Editing a nanobody against an antibiotic biosynthesis monooxygenase

The target is an antibiotic biosynthesis monooxygenase from Actinomycetes, possibly a single domain of it.

Target sequence: MSAKIIQYRTRREAAAENRRLVEAVLREAAQVADIQYAAFQQDDGVTFVHIVSQGSAQLTGLASFAEFQRDFDSRVEPGSRTTTTVDVLGLAVAPTPAAAPGA

Starting nanobody, numbered sequentially rather than by an antibody scheme: QVQLVESGGGLVQPGGSLRLSCVDSRSVLSYYYPNWYRQAPGKERELVAALPTFWDPKYADSVKGRFTISRDNAKNTVYLQMRDLKPEDTAVYYCNLVDFLTKRETPWGQGTQVTVSS

Predicted complex (target, then binder):
């Protein structure tokens, strides 16, 4: 099984908008069982990393992803986007904790 | 009605270069991902290049390393830079745009002829 790691830098002034758009994608993607997608913003504030290990077609079909793709080239420094293909060794994700114990 | 205008074709010798352009002033290019196709006489239209922006560009195997798709959103223009042209690249070249949200494709334009001959 393989995954794609997509990395790019935004212009400083576009970083907040890009983050907002990515967060919207993450919220919608969380509702789709076949998508395995993670996204990160580095501490420089402008570098974003996306990891897509499953469901790229489903991800591309989300309305929020269409909005994220709008003006993507305008937010991103030309030539900064790279893609790396990797083998997936596995995913270790803790289950979301159940609601807090009753009073 | 959306009408795409392809340009930049011509007659060129093998090994030569051309840059094709595709524009529609009524389109907001950042809302679409562009494709280039070509059709040689007696052949079916084939995908040459696609630029889905966030995802990597895609190329037909026959043109990898020689052709580069790009776009300039400020000029509402998509480009196909062709290098090391070969006689088998002779065709009418067409672009279309695919809406990121609706997935609708623009209609075909007239195309631009590329002829590679010695």
């Amino acid at each position: 099984m393989s995954a794609k790691i997509i990395q790019y830098r935004t212009r400083r002034e576009a970083a907040a908008e890009n983050r907002r758009l990515v967060e919207a994608v993450l919220r919608e993607a969380a509702q789709v069982a076949d998508i395995q997608y993670a996204a990160f913003q580095q501490d420089d504030g402008v570098t974003f990393v996306h990891i897509v290990s499953q469901g790229s077609a489903q991800l591309t079909g989300l309305a929020s992803f269409a909005e994220f793709q709008r003006d993507f080239d305008s937010r991103v420094e030309p030539g900064s986007r790279t893609t790396t293909t990797v083998d997936v060794l596995g995913l270790a994700v803790a289950p979301t904790p159940a609601a807090a114990p009753g009073a | 009605q959306v009408q795409l205008v392809e340009s930049g074709g011509g007659l060129v010798q093998p090994g030569g270069s051309l840059r094709l352009s595709c524009v529609d002033s009524r389109s907001v290019l950042s809302y679409y991902y562009p494709n280039w196709y070509r059709q040689a006489p007696g052949k079916e239209r084939e995908l040459v290049a696609a630029l889905p922006t966030f995802w990597d560009p895609k190329y037909a195997d026959s043109v990898k390393g020689r052709f580069t798709i790009s776009r300039d959103n400020a000029k509402n223009t998509v480009y196909l830079q062709m290098r090391d042209l070969k006689p088998e690249d002779t065709a009418v070249y067409y672009c279309n745009l695919v809406d990121f949200l609706t997935k609708r494709e623009t209609p075909w334009g007239q195309g631009t002829q590329v002829t590679v001959s010695s």

All structures and binding outcomes here are computed predictions, not measurements.

In the binder's CDR3 loop, F100 packs against A66 and Q69 on a target helix. Would F100N strengthen the predicted grip of the starting design, which serves as the parent?

Result: No, the predicted grip is far weaker. The model cannot place this design with confidence, so its contacts are unknown. A small polar amide is probably a poor substitute for a nonpolar ring on this surface.

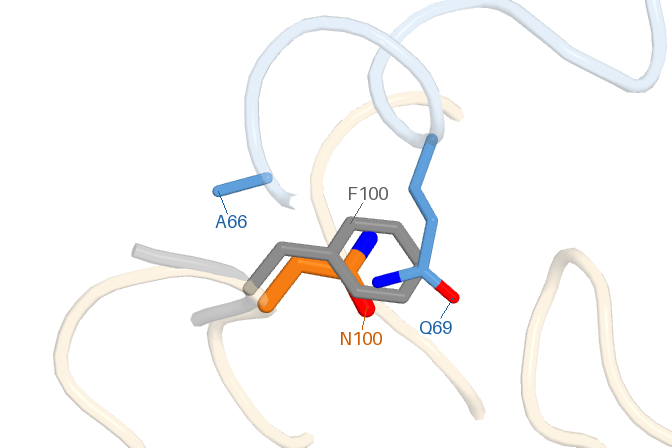
F100N beside target A66 and Q69, with the old side chain gray, the new one orange and target residues blue. Throughout, dashed lines are the polar contacts of just the one model drawn; the description keeps to bonds found in a majority of the models.

The binder's D56, in CDR2, forms a salt bridge with target R81 and both hydrogen-bonds to and packs against target T83. Is D56Y predicted to be beneficial, detrimental or neutral?

Result: Strongly detrimental in the prediction. No reliable pose emerges. Tyrosine removes the negative charge that pairs with arginine and adds considerable bulk, either of which could be responsible.

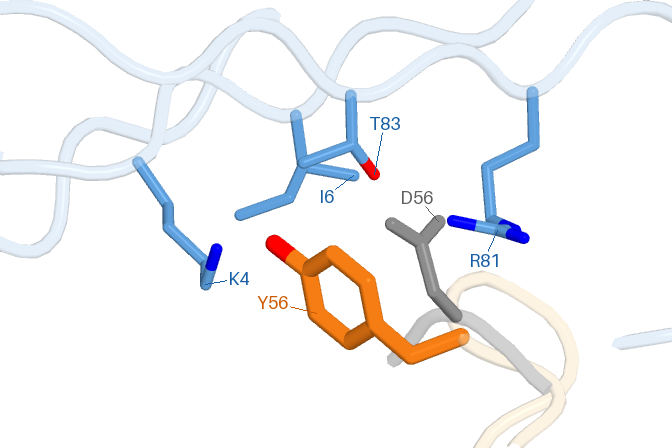
D56Y overlaid on the parent's pose, with target K4, I6, R81 and T83.

In CDR3, the binder's K103 hydrogen-bonds to the backbone of target T60. Would the K103L design be expected to bind better or worse than the parent?

Result: Far worse, by prediction, and its position on the target is uncertain. Leucine's side chain cannot donate a hydrogen bond, so the likely cost is the link that lysine's amino group makes to the target backbone.

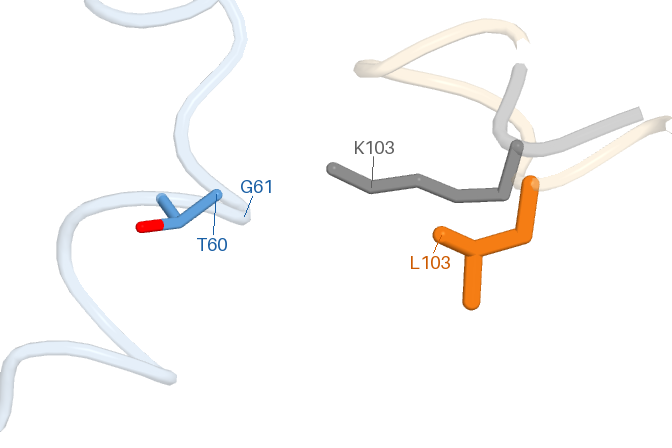
K103L overlaid on the parent's pose, with target T60 and G61.

The parent still has F100 resting on target A66 and Q69. Is predicted binding worse or better with F100T?

Result: Worse. T100 only grazes those residues in the model. Threonine is short and partly polar, and it probably offers too little nonpolar surface to cover this part of the helix.

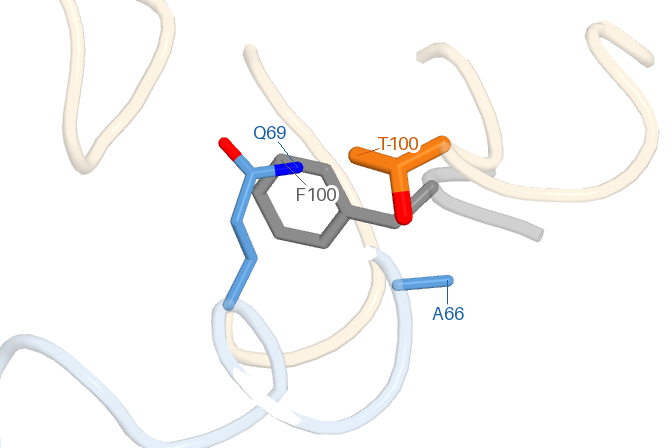
F100T with target A66 and Q69.

The binder's Y33, in CDR1, has no consistent target contact, while its L101, in CDR3, packs against target A63 and A66. If we make Y33D and L101S together, do we lose predicted affinity?

Result: No, predicted affinity rises, and this design becomes the parent. D33 brushes target Q69, and S101 lightly touches target A66 and R70. In CDR2, the binder's T53 gains packing on target Q69 and F72, while its F54 loses contact with target Y8. Smaller side chains may let the loops settle differently, but neither edit can be credited alone.

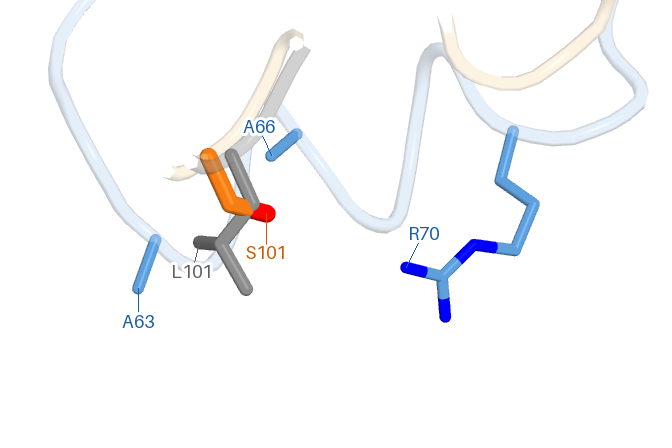
L101S with target A63, A66 and R70.

The binder's P52 lies in CDR2 and makes no steady contact with the target. Would P52I strengthen the modelled grip?

Result: Yes, it strengthens predicted binding, and the edit is carried forward. I52 has no steady contact either, but its neighbors change. The backbone hydrogen bond from binder T53 switches from target R81 to Q69, and binder F54 regains target Y8. Removing proline's constraint on the backbone may let the loop seat itself better.

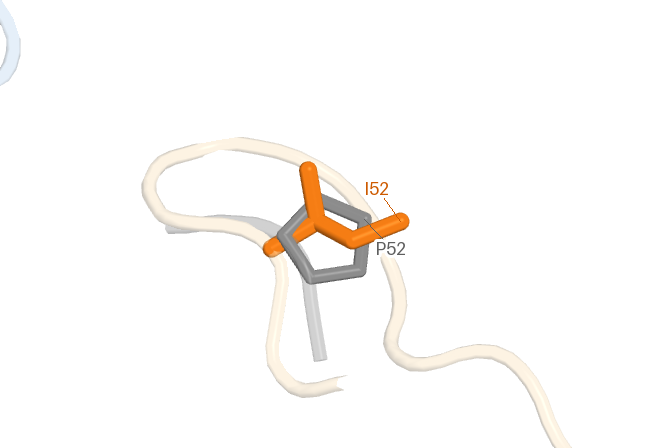
P52I, with no target residue close enough to be drawn.

The binder's F54, in CDR2, packs among target I6, Y8, H50, F65, F68 and F72, and its backbone hydrogen-bonds to target R81. Which label fits the prediction for F54L: beneficial, detrimental or neutral?

Result: Detrimental, by a large predicted margin. The model finds no dependable placement. Leucine is hydrophobic, but this largely aromatic pocket probably needs the size and flat face of a ring.

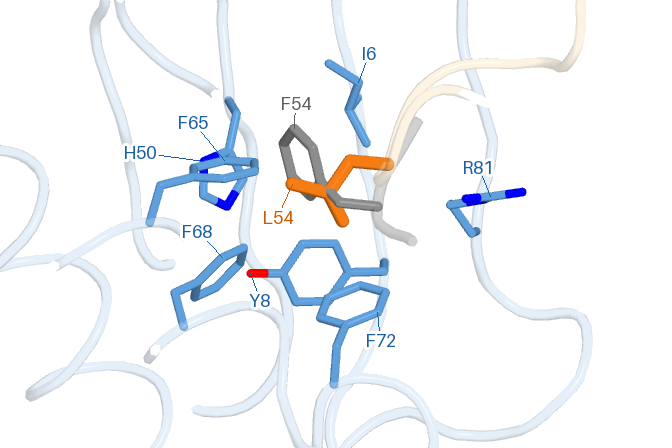
F54L with target I6, Y8, H50, F65, F68, F72 and R81.

In the current parent, F100 packs on target A66, Q69 and R70, and the binder's S101 just reaches target A66. Would a design with F100R and S101R be predicted to bind better or worse than the parent?

Result: Far worse in the prediction. R100 packs only on Q69, R101 finds no stable partner, and binder S30 loses its hydrogen bond and packing with target D71. Added positive charge near target R70 may be unfavorable, though the effects of the two edits cannot be separated.

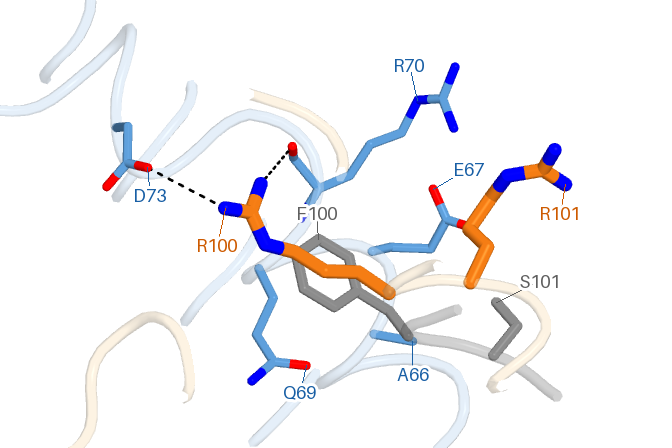
F100R and S101R with target A66, E67, Q69, R70 and D73.

The binder's W55, in CDR2, packs against target I6, V52, S56, L59 and F65 and hydrogen-bonds to target T60. Is computed binding worse or better with W55D?

Result: Much worse, with no trustworthy pose. Aspartate replaces a broad ring system with a small charged group, which probably leaves this mostly hydrophobic site unfilled and is costly to bury.

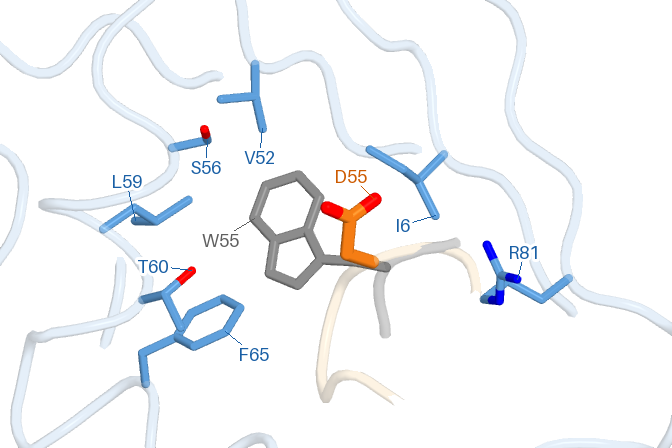
W55D overlaid on the parent's pose, with target I6, V52, S56, L59, T60, F65 and R81.

The binder keeps W55, with its packing in that site and its hydrogen bond to target T60. If we make W55F, do we lose predicted affinity?

Result: No, predicted affinity stays about the same, and the parent is retained. F55 packs on target I6, S56, T60 and F65, giving up V52, L59 and the hydrogen bond. This suggests that aromatic packing matters more here than the bond does.

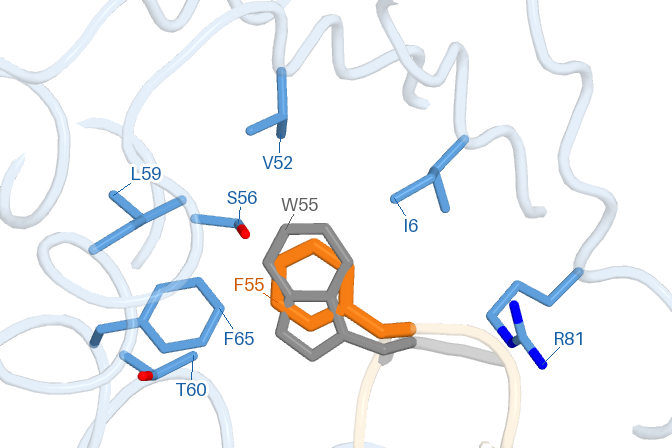
W55F with target I6, V52, S56, L59, T60, F65 and R81.

The binder's F100 lies against target A66, Q69 and R70. Would F100Y tighten the predicted hold on the target?

Result: No, the predicted hold is far weaker. Y100 keeps A66 and Q69 but loses R70, a change that hardly explains so large a drop. The added hydroxyl may be poorly accommodated, in keeping with the other polar replacements at this position.

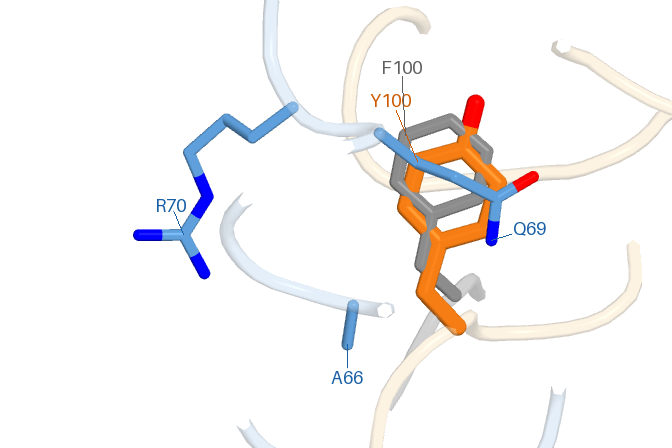
F100Y with target A66, Q69 and R70.

The binder's W55 reaches target I6, V52, S56, L59 and F65 while hydrogen-bonding to target T60. Would you label W55Q beneficial, detrimental or neutral for predicted binding?

Result: Strongly detrimental in the model, and the binder adopts a different pose. Q55 hydrogen-bonds to T60 and packs on S56 and T60, but the hydrophobic partners are gone. Phenylalanine holds its own without the bond and glutamine falls behind with it, so the site appears to favor a large nonpolar ring.

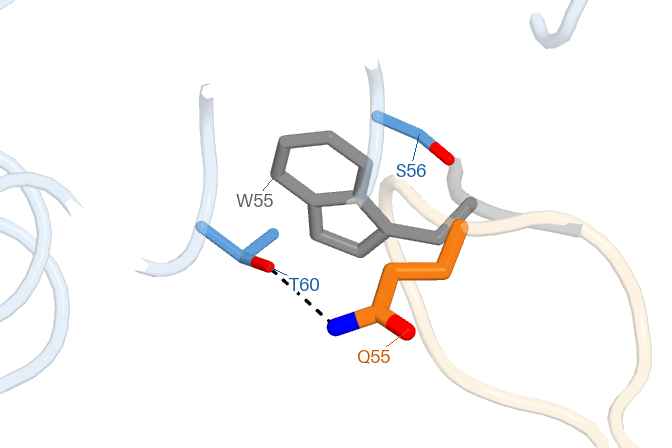
W55Q with target S56 and T60, the parent overlaid on the variant's pose.

The binder's D56 pairs its charge with target R81 and hydrogen-bonds to and packs on target T83. Would the D56N design be expected to bind better or worse than the parent?

Result: Far worse, by prediction. N56 preserves the T83 contacts but loses the salt bridge. The backbone bond from binder T53 returns from target Q69 to R81, and binder F54 loses target Y8. Because asparagine is nearly the same size as aspartate, missing charge is the likeliest explanation, and it also fits D56Y.

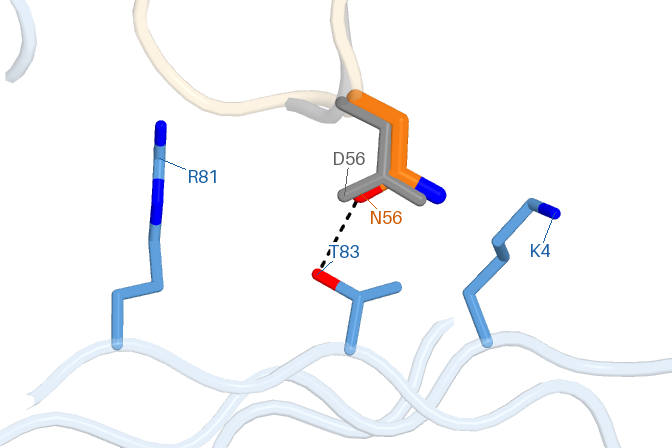
D56N with target K4, R81 and T83.

The parent's F100 still covers target A66, Q69 and R70. Is predicted binding worse or better with F100L?

Result: Better, and this design becomes the parent. L100 packs on Q69 and R70, releasing A66, and the binder's S101 gains a hydrogen bond to R70. Leucine is the only fully nonpolar replacement tried here. It may preserve useful packing while letting its neighbor approach the arginine.

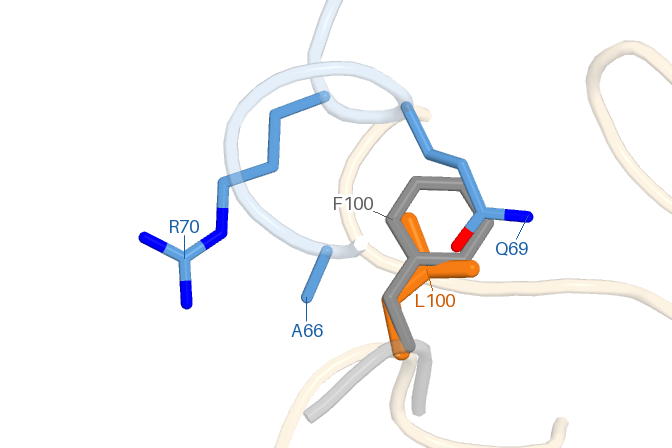
F100L with target A66, Q69 and R70.

The binder's D33 only skims target Q69. Its T53 packs on target Q69 and F72 and makes a backbone hydrogen bond to Q69. If we make D33E and T53G, do we lose predicted affinity?

Result: Yes, predicted affinity falls sharply. E33 gains a hydrogen bond to Q69, but G53 loses threonine's packing and its backbone bonds to target R81 instead. Binder S101 and K103 also lose their bonds to target R70 and T60, respectively. Glycine may loosen CDR2, or the longer glutamate may displace the binder; this design cannot tell us which.

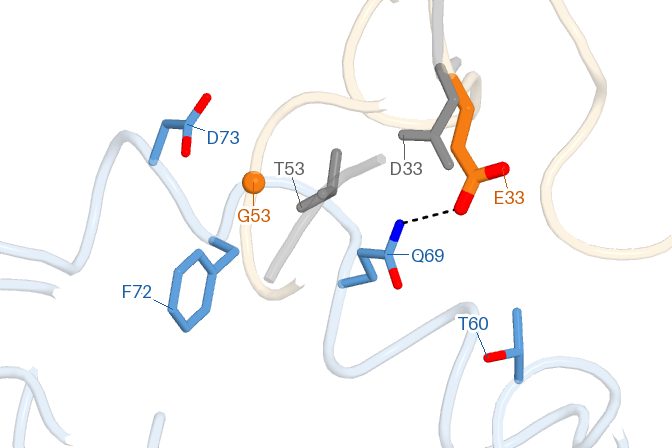
D33E and T53G with target T60, Q69, F72 and D73.

The binder's F54 occupies the pocket of target I6, Y8, H50, F65, F68 and F72, with its backbone bonded to target R81. Would F54D strengthen the predicted grip?

Result: No, it weakens the predicted grip greatly, and the model cannot settle on a pose. Aspartate would put a charge in largely nonpolar surroundings. Like leucine, it also lacks the ring that this pocket seems to need.

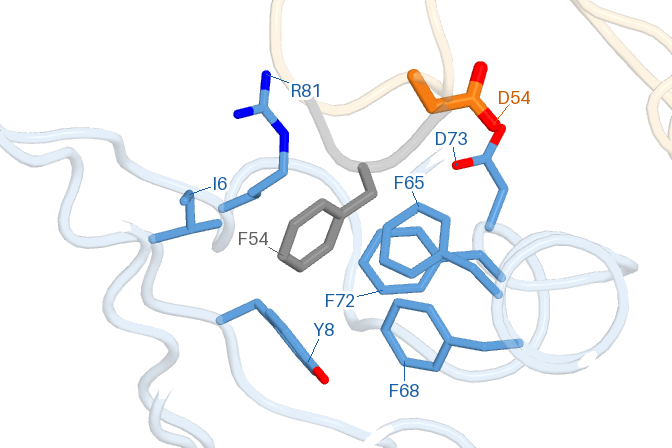
F54D overlaid on the parent's pose, with target I6, Y8, F65, F68, F72, D73 and R81.

The best design overall carries Y33D, P52I, F100L and L101S. It is predicted to bind far better than the starting nanobody, with moderate confidence in the modelled interface.

Final sequence: QVQLVESGGGLVQPGGSLRLSCVDSRSVLSYYDPNWYRQAPGKERELVAALITFWDPKYADSVKGRFTISRDNAKNTVYLQMRDLKPEDTAVYYCNLVDLSTKRETPWGQGTQVTVSS

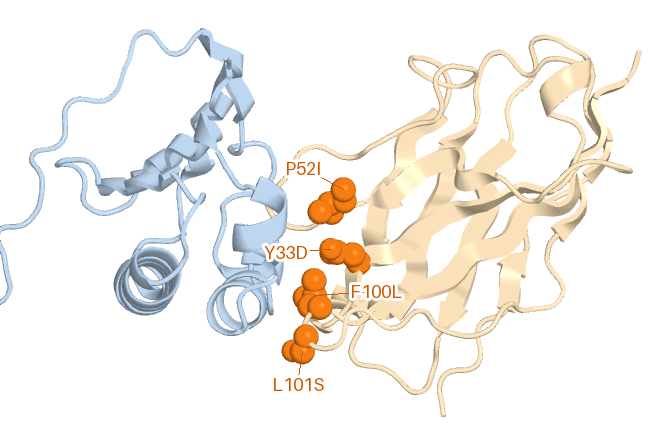
The whole final complex, with the target pale blue, the binder pale orange and the side chains that differ from the start as orange spheres.

The predictions favor a binder anchored by CDR2: phenylalanine at 54 in the target's aromatic pocket, tryptophan or phenylalanine at 55 against target I6 and F65, and negatively charged aspartate at 56 facing target R81. Isoleucine is preferred to proline at 52, apparently for its effect on the loop, where T53 packs on target Q69 and F72.

In CDR3, the predictions favor nonpolar leucine at 100 against target Q69 and R70, and lysine at 103 to reach the target's T60 backbone. Binder S101 and D33 are supported only as a pair. Binder S30, Y31 and framework R71 contact target D71, R70 and D73, respectively, but are untested. The predictions argue against losing the ring at binder position 54 or 55, neutralizing 56, placing polar groups at 100 or putting leucine at 103, and against the combinations F100R with S101R and D33E with T53G.